# Reading a minibinder interface on a peptidase S9 protein

Target sequence: MKMDSAAWGEKVAKHSRVFKPAGPGPFPVALILHGCGGKTPFLEAYARVAVQAGWAAVVVDSLKPRGMSTLDAKLFVCTGVALHGLKRAADIFAMLTWLETQGWADANRVFLAGWSHGGWTIMDSYAVGRSAARGTTLVDADPAKLRARVKGTLLVYPYAGYGSLTSARGWDQGGPPVWSVLAGKDQVVGWKAPAKALDRLAADGLKVDRVFHADATHAFDDDRANDPRARYRPDLFQAVQGYFAGALGRCS

Starting binder sequence: MSVIELAMKAPIEYIKKYKEALSKLDDKGIEKFVKDAEKEFKKEGVELTEKDKEFLRKKLKEYR

The target is a peptidase S9 prolyl oligopeptidase catalytic domain-containing protein. On one side of the site, a target helix presents hydrophobic L71, L75 and F76 beside charged D72 and K74, then leads into a loop from C78 to A82. On the other side lie the aromatics W120, Y159 and Y162 and a loop carrying Q187, V188 and V189.

The binder has four helices and 64 residues, so every residue numbered above 64 here belongs to the target. All structures are computed, and each verdict on binding is a prediction drawn from the modelled interface, not a measurement. Each round is compared with the baseline, the best design so far.

## The first loop and its flanking helices

Round 1 tries I12M. The binder's loop residue I12 rests against target T79, G80, Y159, V188 and V189. Applied to the baseline, the mutation is predicted to be binding-neutral and is not kept. M12 retains Y159 and reaches W120 but gives up the other contacts, perhaps an even hydrophobic trade.

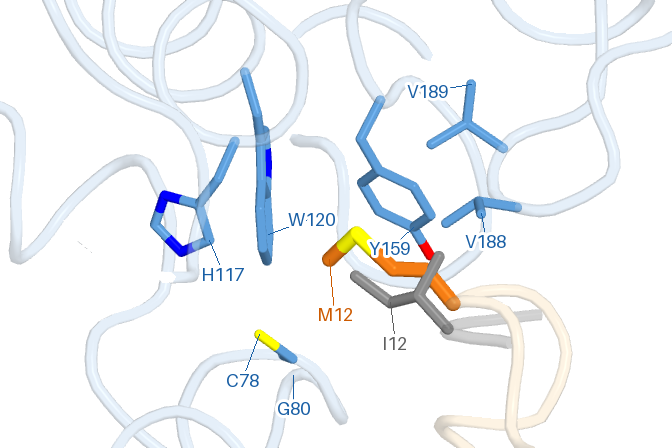
I12M, with the old side chain in gray, the new one in orange, and target residues including W120, Y159 and V188 in blue. Throughout, dashed lines are the polar contacts of just the one model drawn; the text counts only contacts that most of the models share.

Round 2 combines K9D in helix 1 with K16S in helix 2. K9 grazes target R229, while K16 lies against Y162. The expected effect on affinity is strongly detrimental. The variant cannot be placed reliably on the target, so contacts cannot explain the loss or assign it to either mutation.

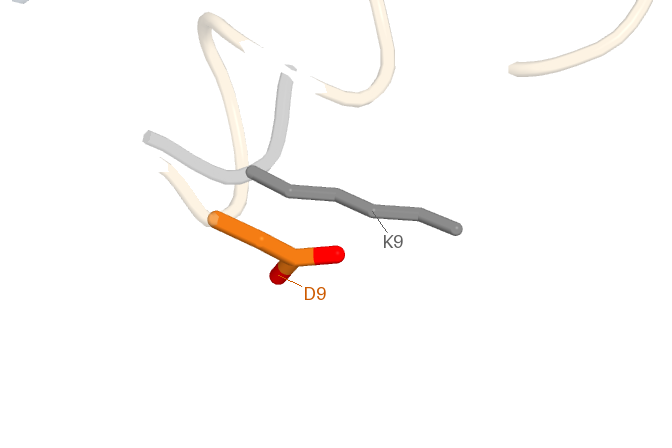
K9D, with the variant laid onto the earlier design's pose and no target residue near enough to draw.

Round 3 pairs I12M with I15A. I12 has the contacts described above, and I15 in helix 2 touches target G80 and Y162. If tested, the pair is expected to come out ahead, and it becomes the baseline. M12 now meets C78, G80, W120 and Y159, while A15 touches only G80. Since I12M alone is neutral, the gain appears to need alanine, whose small side chain may let the helix settle against the target loop.

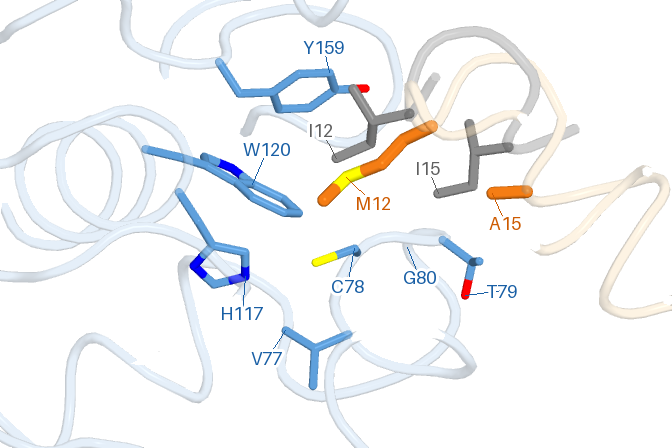
I12M and I15A beside target C78, G80, W120 and Y159.

## Around the target helix and its adjoining loop

Round 4 makes F55H in helix 4, where F55 leans on target D72. The mutation boosts predicted affinity and is carried forward. H55 hydrogen-bonds to D72, while binder K59 loses its salt bridge to the same residue. A polar ring that can donate a hydrogen bond probably suits this carboxylate better than a phenyl ring does.

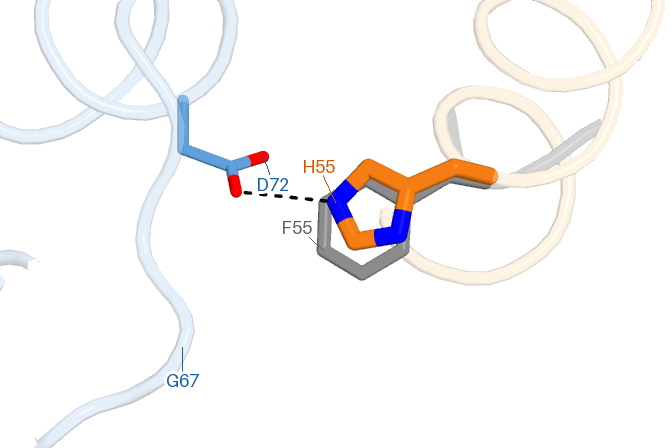
F55H beside target G67 and D72.

Round 5 introduces K19W and K59N. K19 in helix 2 only brushes target V81, and K59 in helix 4 lies along F76. The pair greatly impairs modelled binding. Yet W19 hydrogen-bonds to the T79 backbone and touches G80, V81 and Y162, and N59 keeps F76 while bonding to D72. Binder M12 and A15 both lose G80, so the bulky indole may disturb its neighbors' fit, though the two mutations cannot be separated.

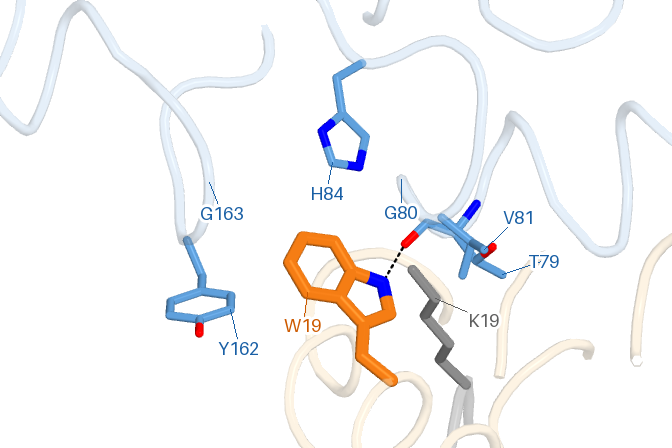
K19W among target T79, G80, V81 and Y162.

Round 6 tries L22F in helix 2, where L22 contacts target F76. Predicted affinity goes sharply down. No dependable bound arrangement emerges, so crowding by the larger, rigid ring is only a guess.

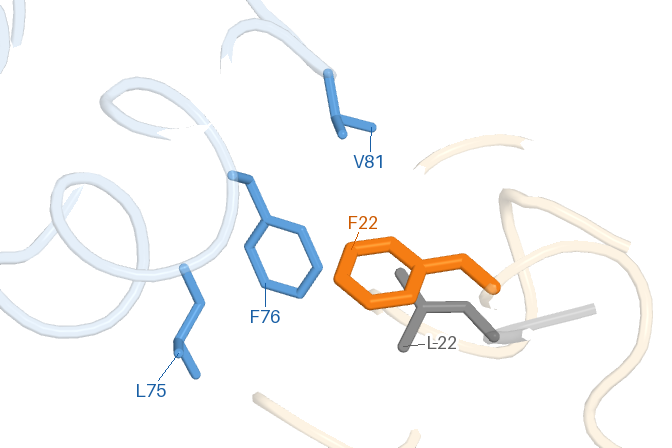
L22F with target L75, F76 and V81.

Round 7 combines A7S and M12L. A7 in helix 1 skims target K74, L75 and T79, while M12 sits among C78, G80, W120 and Y159. Applied to the baseline, the pair is predicted to disfavor binding strongly. S7 stays peripheral, and L12 touches just T79 and Y159. Leucine may lack methionine's reach, but branched isoleucine matches methionine in round 1, so serine could share the blame.

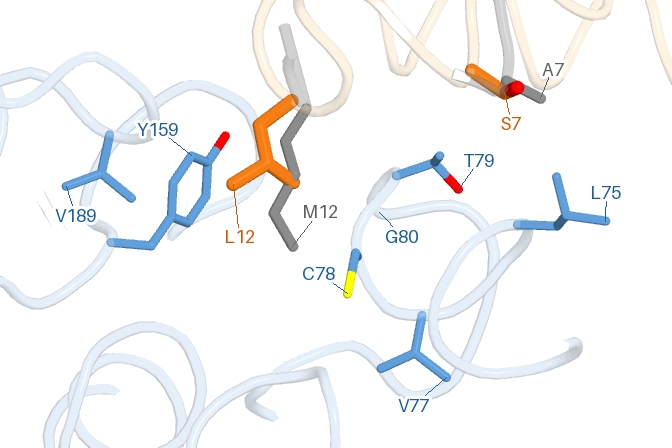
M12L and A7S near target L75, T79, G80 and Y159.

Round 8 makes E44D and Y63M. E44 in helix 3 forms a salt bridge with target K74, and Y63 in helix 4 covers F76 and V81. The computed effect on affinity is severely detrimental. D44 preserves the salt bridge, whereas M63 keeps F76 but loses V81. That suggests the missing ring matters, without ruling out a cost from the shorter acid.

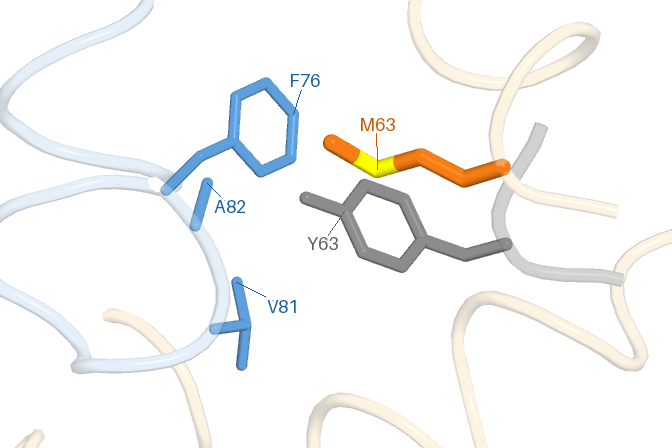
Y63M beside target F76, V81 and A82.

## Toward the target's V188 loop and Y162

Round 9 brings E13Q and K19H. Loop residue E13 makes only glancing contact with target Y159, as K19 does with V81. This variant is predicted to finish ahead of the baseline, and both mutations are kept. Q13 hydrogen-bonds to the Q187 backbone, forms a backbone-to-backbone hydrogen bond with V188, and lies against V188 and V189. H19 contacts V81 and hydrogen-bonds to Y162, while binder Y63 gains a hydrogen bond to the V81 backbone. These polar contacts plausibly secure the fit, though neither mutation can be credited alone.

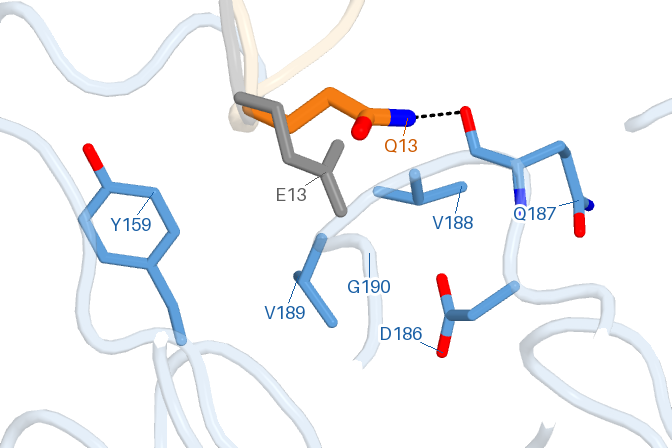
E13Q near target Q187, V188 and V189, with the old binder laid onto the new pose.

Round 10 tries M12S and Q13M. In this baseline, M12 nestles among target C78, G80, H117, W120, Y159 and V189, and Q13 bonds to Q187 and V188. The mutations compromise predicted affinity. S12 keeps Y159 and hydrogen-bonds to the V188 backbone, but M13 scarcely reaches that loop. The new bond probably cannot repay the lost packing and Q13's bonds.

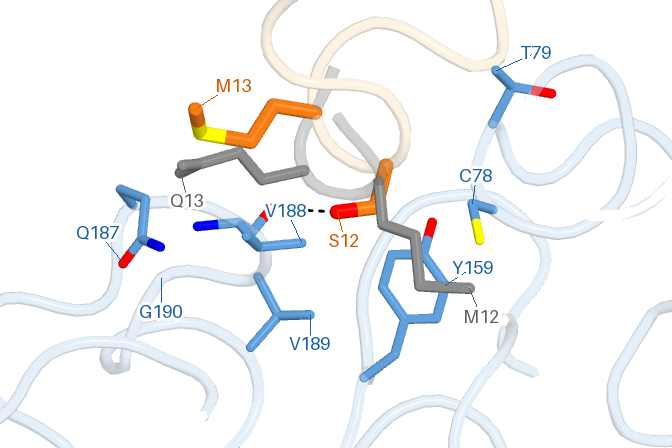
M12S and Q13M near target C78, Y159, Q187 and V188.

Round 11 makes M12G alone, at the position that reaches target H117 and W120. The change impairs modelled binding. G12 has only faint contact with C78, T79, Y159 and V188. This supports a role for a hydrophobic side chain in the pocket, although glycine may also loosen the binder loop.

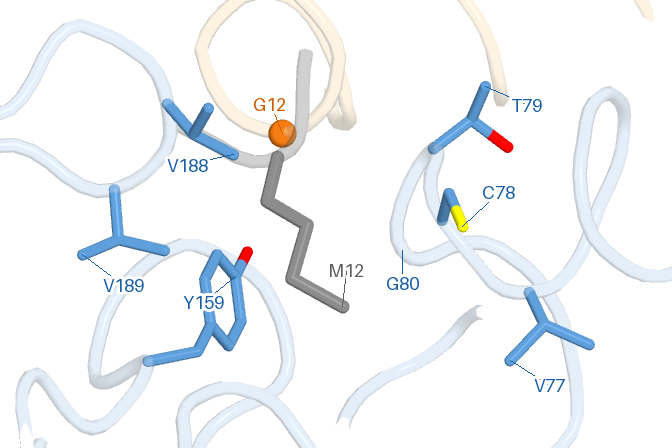
M12G with target C78, T79, Y159 and V188.

Round 12 pairs A7S with K16L. A7 lies at the fringe of target K74, L75 and T79, and K16 rests on Y162. Predicted affinity moves down. S7 remains marginal and L16 still meets Y162, so the contacts offer no clear explanation.

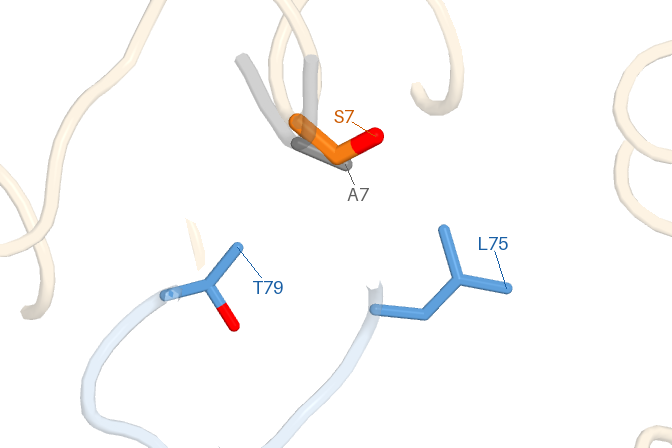
A7S beside target L75 and T79.

Round 13 tries P11K in the binder loop, where P11 touches target V188. Applied to the baseline, it is computed to be binding-neutral, and proline stays. K11 also touches V188, suggesting that this contact does not depend on proline's ring.

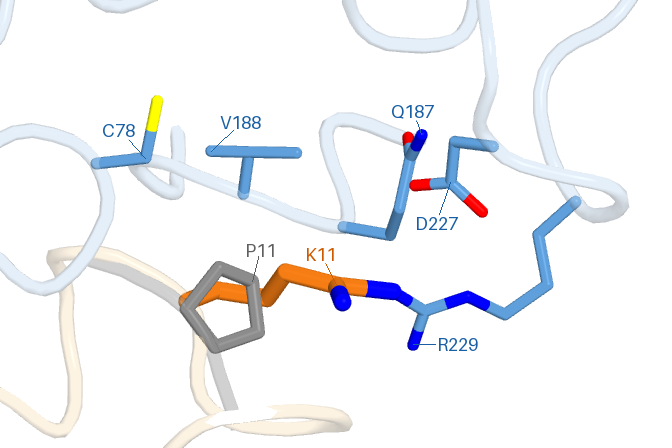
P11K near target Q187, V188, D227 and R229.

## Along the target surface from L75 to V81

Round 14 makes I4F in helix 1, where I4 has no consistent target contact. No effect on affinity is expected, and the baseline stands. F4 reaches target L75 as binder F41 loses it, so one ring may simply substitute for another.

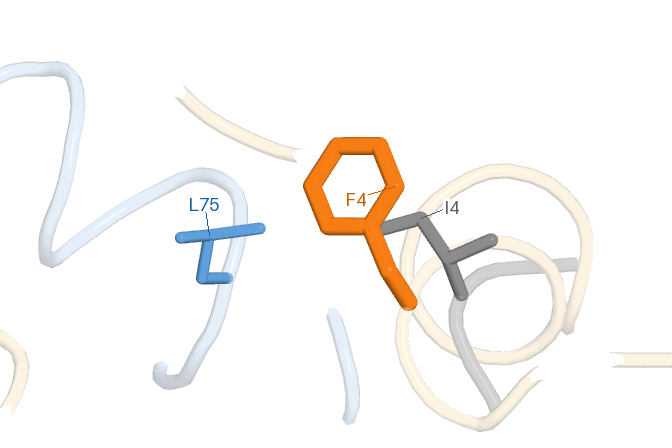
I4F beside target L75.

Round 15 tries A15L, where A15 sits against target G80 and Y162. If tested, it is expected to fall behind the baseline. L15 keeps both contacts and adds V81 and Y159. With alanine also preferred to isoleucine alongside M12, the likely lesson is that this space is tight, and extra contacts can reflect crowding.

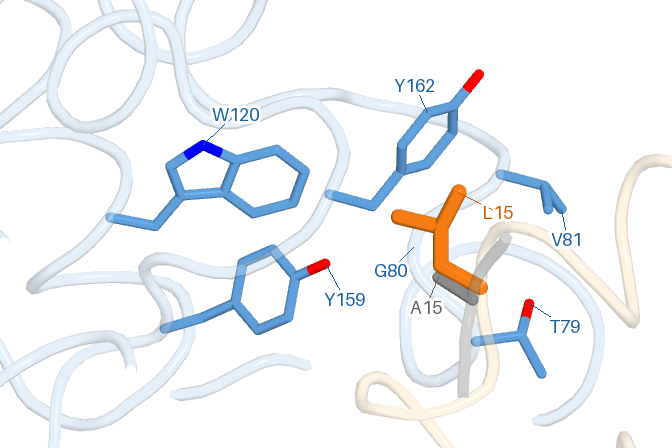
A15L among target G80, V81, Y159 and Y162.

Round 16 makes Y63G. Y63 lies over target F76 and V81 and hydrogen-bonds to the V81 backbone. The mutation severely compromises predicted affinity. G63 holds no lasting contact with the target. Losing the ring and its hydrogen bond is the likely cause, and glycine may also fray the end of helix 4.

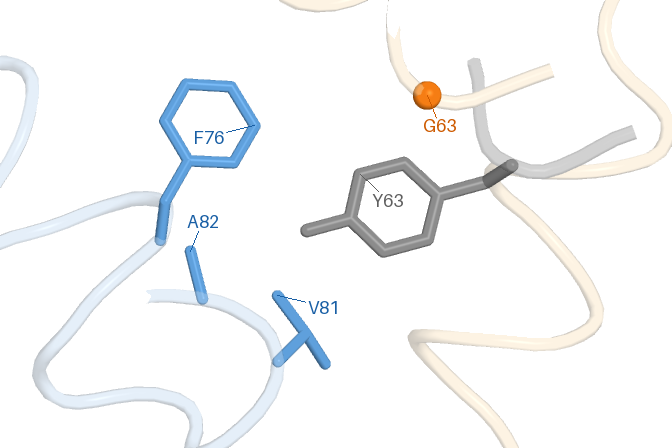
Y63G with target F76, V81 and A82.

Round 17 combines H55F and Y63L. H55 hydrogen-bonds to target D72, and Y63 engages F76 and V81. Together the mutations greatly impair modelled binding. F55 still touches D72 and L63 still touches F76, but both hydrogen bonds vanish, and the returning salt bridge from binder K59 to D72 evidently does not compensate. Rounds 4 and 16 suggest that both changes contribute.

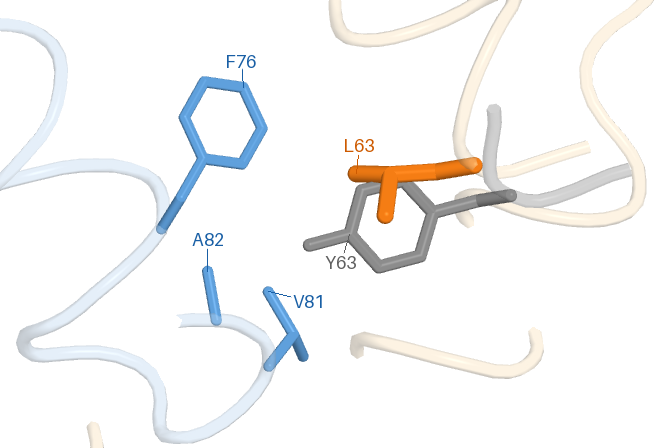
Y63L next to target F76, V81 and A82.

## The whole interface

The best design in the series is the round 9 variant, carrying I12M, E13Q, I15A, K19H and F55H. It is predicted to bind far better than the start.

Final binder sequence: MSVIELAMKAPMQYAKKYHEALSKLDDKGIEKFVKDAEKEFKKEGVELTEKDKEHLRKKLKEYR

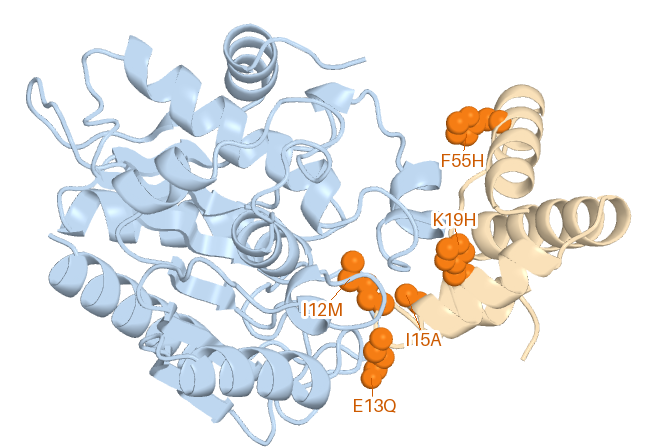
The final complex, with the target in pale blue, the binder in pale orange, and side chains that differ from the start as orange spheres.

In the binder's first loop and helix 2, the predictions favor a sizeable hydrophobic residue at 12, with methionine reaching target W120 and Y159, and a small alanine at 15 against G80. They also favor Q13 and H19, tested as a pair, which offer hydrogen bonds to the target's V188 loop and Y162.

In helix 4, they favor histidine at 55 facing target D72 and tyrosine at 63 spanning F76 and V81. Binder Y18, F33, F41, L56 and L60 cover the hydrophobic stretch from target L71 to V81, though none is varied here, and E44 pairs with target K74.

The predictions argue against extra bulk at binder positions 15 and 22 and against stripping the side chain from 12 or 63. They also disfavor K9D, K16S, K16L and K19W, but each appears only with a second mutation. Across this site, fit and well-matched polar partners seem to matter more than the number of contacts.